User: My target is the chi subunit of DNA polymerase III from Acidiferrobacter: MTRVDFYLGGDGLARDTLACRLVETAHRHGHHVFLWVPKDEIDLWDERLWTFSDTSFVPHAPVGRADEPVLIGAELPHAGDCLVPLTADAPPSVTAFARVLEAVGATDSEKERSRTRFRHYRRQGLEPVVHNLP
My starting antibody Fv is: VH: QVQLVESGPEMRKPGESLKISCKTSGYTFTNRWIAWVRQLPGKGLQWMGIIHLGSSYTRYHPSVQGHVTMSTDSSLTTAYLQWSSLKASDTGIYYCARVQFNIDDLTYKISWGQGTLVTVSS VL: DIQLTQSPDSLAVSLGERATINCKSSQSLFFSYNKKNHLAWYQHKSGQPPKLLFFWADIRASGVSDRFSGSGSGTDFTLTIDNLQAEDVALYYCQHFKISYSNFGQGTKLEIK

Predicted starting complex, target first:
């Protein structure tokens, strides 16, 4: 059964930075990660993962450019290990993934969008868990 | 201050091997991206590729893929550029550069080596 | 692949006058997320490593004279050197920059007329 985890960062941490850290942590634990992003943001996320931290290294590529443990794409694959959804709309179905990692942004509007996504997963019969990071 | 010191000038004949170096110092980060850039006679500057010294992860420009190899030493402080078989067309000046930028906060930092002249002629 | 074409290839300008160098990209370098262009300008003098002039198209690097200006967006970019000095004789390059991939323009040779 797909595990869905929502993560809140401390001290107003931006959603995009938190997402990069979640991807790094999943990669360090040996997981394959798919970042689901808007088509016009693929190159942005490719560069962000190279540069978000001077102490991090996350080998990755956009789908179709190289075979890496972390892939970035606009179209959901049929199945996978870890999904990091970074689109405005929630993924229509996640049952083909082992895990979903939801990064919760710091603003009130971002938190409200995350609550909507939380309810979306519950309506699909999943039990999302919320993590407050230090 | 970040410093990049390249190995001295080299003269070779076509078909010979060569390994040049770029020693980095003056920073405490483990995440060290080193780009190689060359200037060939009459062609201007050409980006050749990049290596992450911490992991040896590499990306090559298609024009040099398969012709050169980028590597690092065991201390992860020196970047190498290597040919197994030089061509006369490899004659040029080879620079290493430490590259760091961020698309969110717009930082941009670059530090250059002094350049290594490589001459390949019969 | 993003190709950069500079114009002119060679330029001769009198001391104290204005030099203008253009760079055209085969694809837009503008990213709406950060509202910046992935373009840098370099000066390259014989016997020296390249010197960064501008990054993000219009942000002046440290130590660069205010006689230099960078402008443009999307596919068309300009480097302007006002009040040209003898020390400005060099090759000038635009560059599209990413960590994983980059290209330079073919270069523009600037000389004193």
């Amino acid at each position: 059964m797909t595990r869905v985890d929502f993560y809140l960062g401390g001290d107003g941490l931006a959603r995009d930075t938190l997402a990069c850290r979640l991807v790094e942590t999943a990669h360090r634990h040996g997981h394959h990660v798919f970042l689901w992003v808007p088509k016009d943001e693929i190159d942005l996320w490719d560069e962000r993962l190279w540069t978000f931290s001077d102490t991090s290294f996350v080998p990755h590529a956009p789908v179709g450019r190289a075979d890496e443990p972390v892939l970035i794409g606009a179209e959901l694959p049929h199945a996978g290990d870890c999904l990091v959804p970074l689109t405005a709309d929630a993924p229509p179905s996640v049952t083909a993934f082992a895990r979903v990692l939801e990064a919760v942004g710091a603003t009130d509007s971002e938190k409200e969008r995350s609550r909507t996504r939380f309810r979306h997963y519950r309506r699909q019969g999943l039990e999302p868990v919320v993590h407050n990071l230090p | 201050q970040v410093q990049l010191v390249e190995s001295g000038p080299e003269m070779r004949k076509p078909g010979e091997s060569l390994k040049i170096s770029c020693k980095t110092s003056g920073y405490t980060f483990t995440n060290r991206w080193i780009a190689w850039v060359r200037q060939l006679p009459g062609k201007g500057l050409q980006w050749m590729g990049i290596i992450h010294l911490g992991s040896s992860y590499t990306r090559y420009h298609p024009s040099v893929q398969g012709h050169v190899t980028m590597s690092t030493d065991s201390s992860l402080t020196t970047a190498y550029l290597q040919w197994s078989s030089l061509k006369a067309s490899d004659t040029g000046i080879y620079y290493c550069a430490r590259v760091q930028f961020n698309i969110d906060d717009l930082t941009y930092k670059i530090s250059w080596g002094q350049g290594t002249l490589v001459t390949v002629s019969s | 692949d993003i190709q950069l074409t500079q114009s002119p290839d060679s330029l001769a300008v009198s001391l104290g006058e204005r030099a203008t160098i253009n760079c055209k990209s085969s694809q837009s370098l503008f990213f709406s997320y950060n509202k910046k262009n992935h373009l840098a300008w370099y000066q390259h003098k014989s016997g020296q490593p390249p010197k960064l002039l501008f990054f993000w198209a219009d942000i002046r690097a440290s130590g660069v004279s205010d006689r230099f200006s960078g402008s443009g967006s999307g596919t068309d970019f300009t480097l302007t050197i006002d009040n040209l000095q003898a020390e400005d004789v060099a090759l000038y390059y635009c560059q599209h920059f990413k960590i994983s991939y980059s290209n330079f323009g073919q270069g523009t040779k600037l000389e004193i007329k």
How does it sit?

Reply: Every structure and outcome here is computed rather than measured. I number the heavy chain (HC) and light chain (LC) sequentially.

The Fv covers a target helix and the following loop. HC CDR-H3 and the LC loops meet the helix from D43 to T51, with HC D104 forming a salt bridge to target R48. HC N31 hydrogen-bonds to the target loop's backbone, while HC W33 and Y57 lie against target W50 and F57.

User: Should I expect HC Y57S, HC F101P and LC F31N together to boost binding?

Reply: No, expect a decline. The edits remove aromatic rings from beside the target: HC Y57 at W50 and F57, HC F101 at E47 and T51, and LC F31 at D43. Lost packing is a plausible cause, but the variant has no reliable pose, and no edit can be singled out.

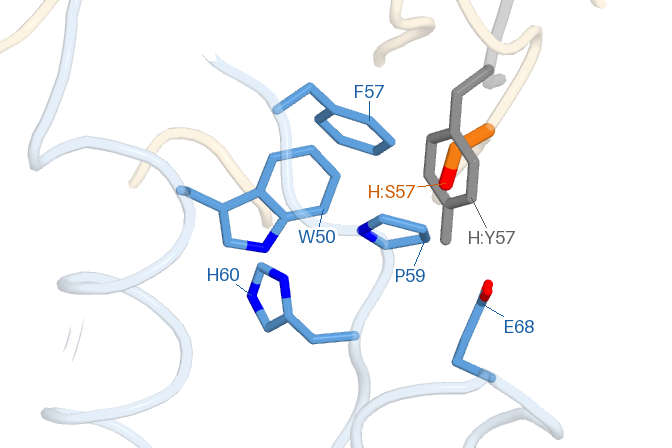
HC Y57S near target W50 and F57, with the old side chain gray, the new one orange and target residues blue. The close-ups each come from a single predicted structure, whose polar contacts are dashed; the text follows the consensus of the predictions, so the two can differ.

User: Assess whether HC F29L, HC N102G and LC I99F damage binding.

Reply: They do; predicted binding suffers badly. In the starting design, HC F29 touches target D54, HC N102 hydrogen-bonds to target T51's backbone, and LC I99 nestles against target E47, W50 and T51. The variant's placement is too uncertain to show what replaces these contacts.

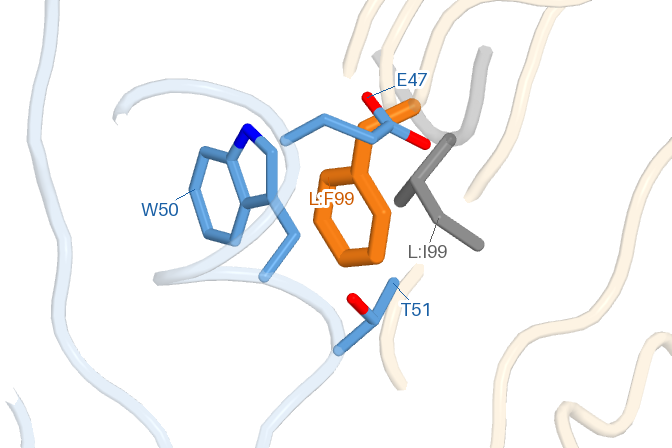
LC I99F beside target E47, W50 and T51, with the variant overlaid on the earlier pose.

User: Would the Fv bind better or worse after HC S55V?

Reply: Neither, predicted binding is similar. Serine and valine both rest against target F57, so the hydroxyl seems dispensable and the greasier side chain adds little. The starting design remains the best design so far.

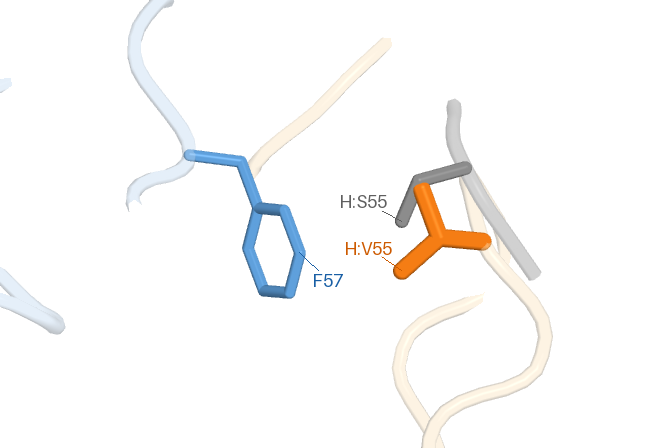
HC S55V beside target F57.

User: Should I expect LC Y33W to boost binding?

Reply: No, a decline is likely. The tyrosine lies against target L44 and R48 and hydrogen-bonds to R48. Tryptophan is bulkier and lacks the hydroxyl, either of which might matter, though the model cannot place this variant with confidence.

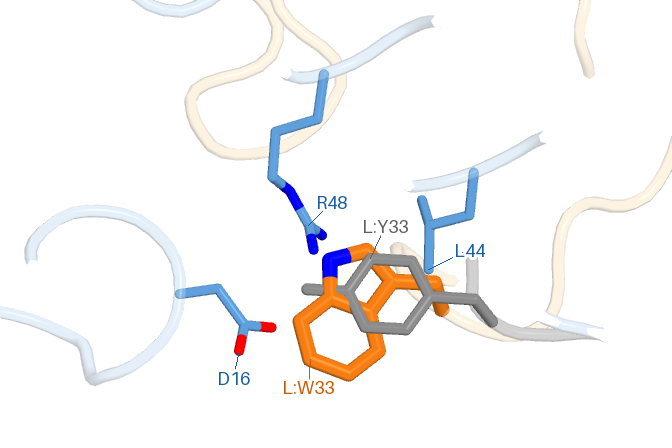
LC Y33W near target D16, L44 and R48.

User: Assess whether HC Y57L with LC F31M damages binding.

Reply: It does; modelled binding falls sharply, and no dependable pose emerges. Both replacements are hydrophobic, but HC 57 loses the ring that meets target W50 and F57, and LC 31 loses the one beside target D43. Their effects cannot be separated.

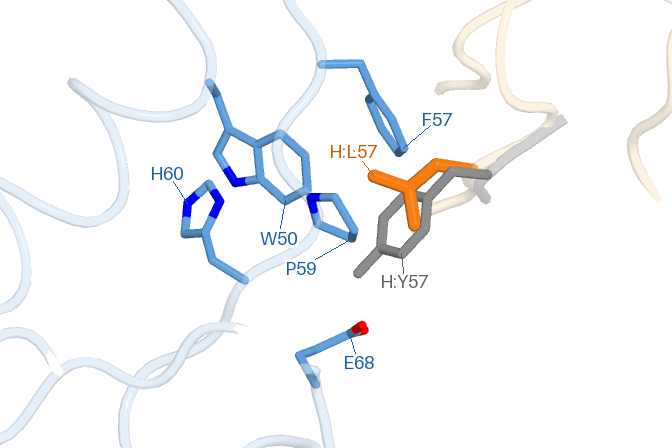
HC Y57L near target W50 and F57, with the variant superimposed on the earlier pose.

User: Would it bind better or worse after HC W33F and HC I103V?

Reply: Better, by prediction. HC F33 keeps tryptophan's contacts with target W50 and F57. HC V103 touches target E47 but gives up isoleucine's reach to L44 and R48. Hydrogen bonds appear from HC T30, N31 and F101 to target D54, W50 and T51, respectively. Smaller side chains may let the loops settle closer, though neither edit can claim that alone. This becomes the best design so far.

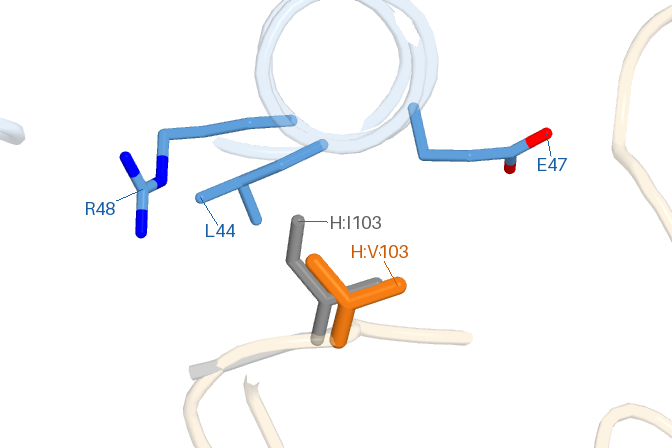
HC I103V beside target L44, E47 and R48.

User: Should I expect HC F101L with LC H38R to boost binding?

Reply: No, expect a decline. LC R38 forms a salt bridge with target E47, where histidine has no steady contact. However, HC L101 touches E47 without keeping phenylalanine's backbone hydrogen bond to target T51, and LC K98 loses its packing against E47. The new charge pair apparently doesn't make up for these losses.

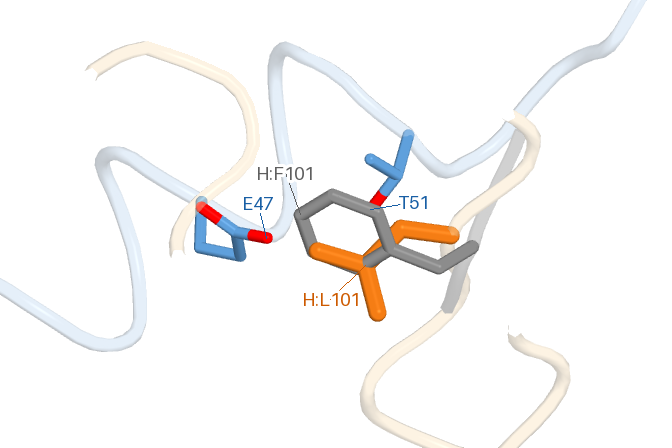
HC F101L beside target E47 and T51.

User: Assess whether LC F31N alone damages binding.

Reply: It does; computed binding suffers. Phenylalanine now covers target D43 and L44, whereas asparagine only grazes L44. Hydrogen bonds shift too, with LC Y33 losing its bond to target R48. A small polar group is probably a poor partner for that leucine.

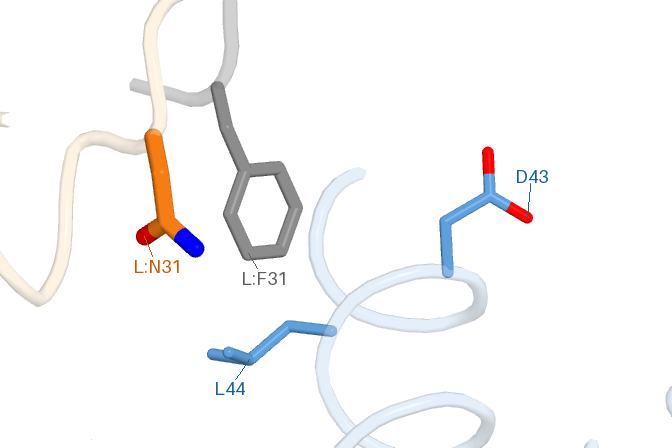
LC F31N beside target D43 and L44.

User: Would it bind better or worse after HC S55T?

Reply: Neither, it should be similar. Threonine meets target F57 just as serine and valine do, suggesting that various small side chains fit here. The best design so far keeps serine.

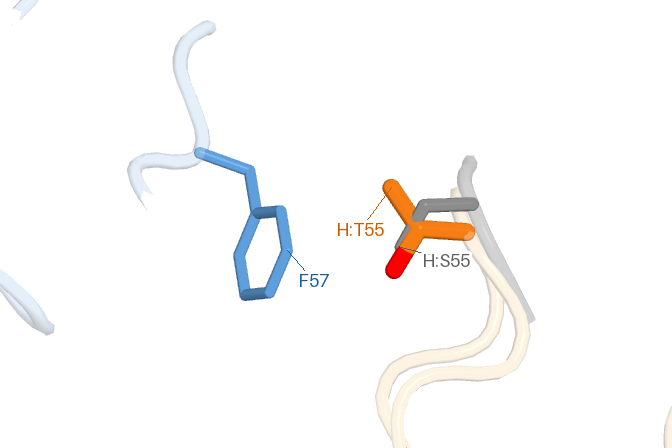
HC S55T beside target F57.

User: Should I expect HC Q100L to boost binding?

Reply: Yes, a boost is likely. Glutamine hydrogen-bonds to target D54, while leucine leans against target T51 instead. Nonpolar contact with threonine may be worth more than a polar bond that water can also supply. The edit joins the best design so far.

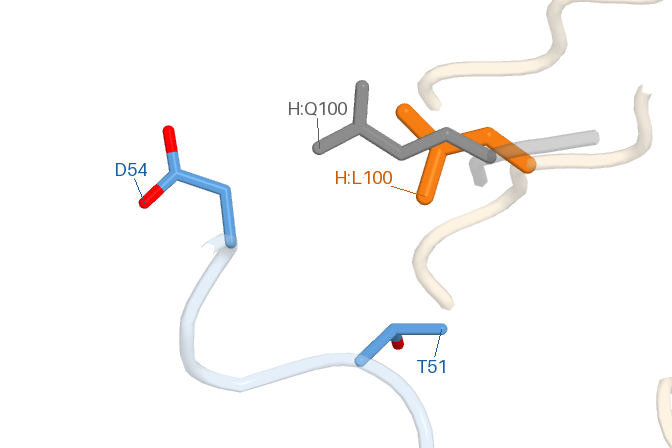
HC Q100L near target T51 and D54.

User: Assess whether LC F31L, H38W and K98R together damage binding.

Reply: They don't; predicted binding improves. LC L31 lets go of target D43 but, unlike asparagine, stays against L44. LC W38 rests on target E47, which histidine only brushes. LC R98 preserves lysine's salt bridge to target D43 and its contact with E47. Fuller coverage of E47 could explain the gain, but the credit belongs to the set. All three enter the best design so far.

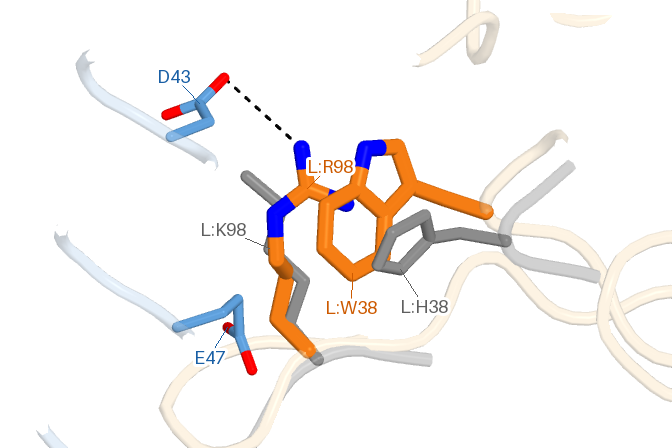
LC K98R and H38W beside target D43 and E47.

User: Would it bind better or worse after LC I99F alone?

Reply: Much worse, the prediction says. Phenylalanine keeps the backbone hydrogen bond to target E47, but its packing shifts from E47 and W50 to W50 and T51. HC F29, N31 and L100 lose contacts with target D54, W50 and T51, respectively. Despite new contacts elsewhere, the ring seems to unsettle the heavy chain's fit. It may also contribute to the decline in the earlier variant containing it.

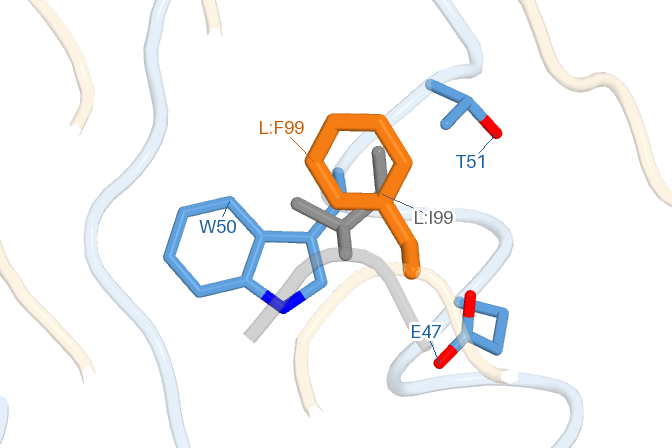
LC I99F beside target E47, W50 and T51.

User: Should I expect LC I99H to boost binding?

Reply: No, expect no real change. Histidine retains isoleucine's backbone bond to target E47 and its packing against E47 and W50, and adds a side-chain hydrogen bond to E47. That may offset the contacts HC L100 and F101 lose with target T51. A smaller, polar ring thus seems tolerable, but isoleucine stays.

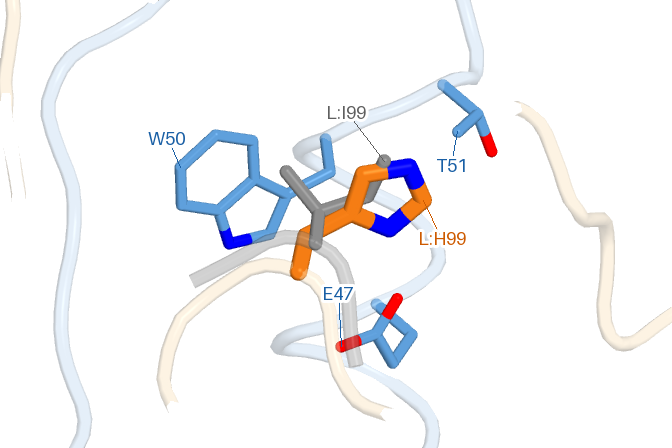
LC I99H beside target E47, W50 and T51.

User: Assess whether HC N102H damages binding.

Reply: It doesn't; modelled binding improves. Asparagine by now hardly reaches target T51, while histidine both lies against it and hydrogen-bonds to its backbone, which probably steadies CDR-H3. HC V103 also gains contact with target R48. LC R98 picks up a hydrogen bond to target D43's backbone, though it nears the like-charged target R65. This is now the best design so far.

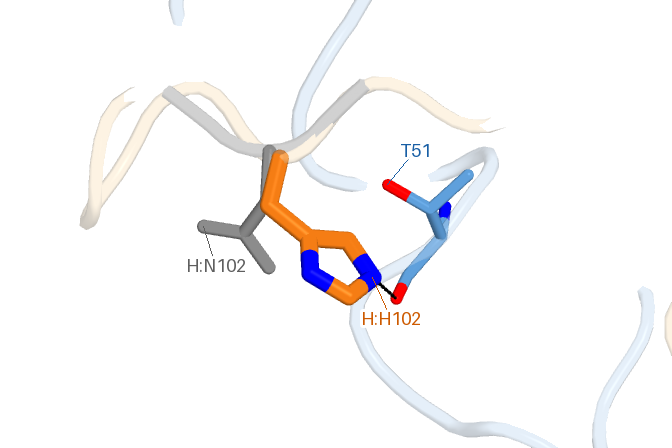
HC N102H beside target T51.

User: Which design comes out best overall?

Reply: The one carrying HC W33F, Q100L, N102H and I103V with LC F31L, H38W and K98R. It has a confidently modelled interface and is predicted to bind far better than the start: VH: QVQLVESGPEMRKPGESLKISCKTSGYTFTNRFIAWVRQLPGKGLQWMGIIHLGSSYTRYHPSVQGHVTMSTDSSLTTAYLQWSSLKASDTGIYYCARVLFHVDDLTYKISWGQGTLVTVSS VL: DIQLTQSPDSLAVSLGERATINCKSSQSLFLSYNKKNWLAWYQHKSGQPPKLLFFWADIRASGVSDRFSGSGSGTDFTLTIDNLQAEDVALYYCQHFRISYSNFGQGTKLEIK

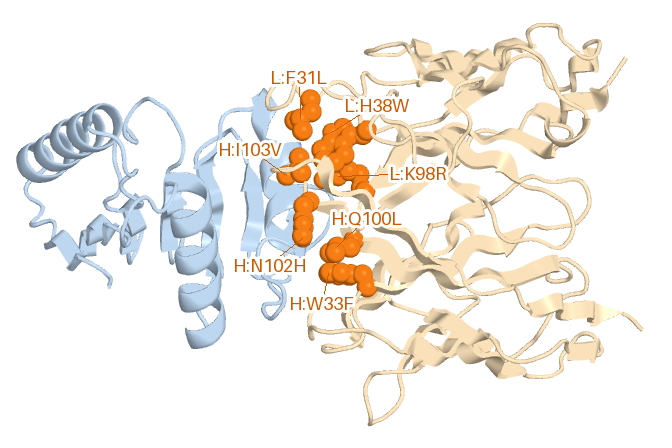
The final complex, with the target pale blue, the binder pale orange and side chains that differ from the start as orange spheres.

User: What does this target want from a binder?

Reply: The predictions favor close packing along its helix, supported by backbone hydrogen bonds. Target T51 suits leucine at HC 100 and histidine at HC 102. Target L44 suits a hydrophobic LC 31, and target R48 pairs with LC Y33 and HC D104. The acidic D43, D46 and E47 take a positive charge at LC 98, with LC W38 covering E47.

Target W50 and F57 sit against aromatics at HC 33 and 57, although those rings' importance is never isolated. HC N31 holds the target loop's backbone, and HC 55 accepts serine, threonine or valine.

The predictions argue most strongly against phenylalanine at LC 99, where isoleucine or histidine fits. They also disfavor asparagine at LC 31, tryptophan at LC 33, and the combination of HC F101L with LC H38R.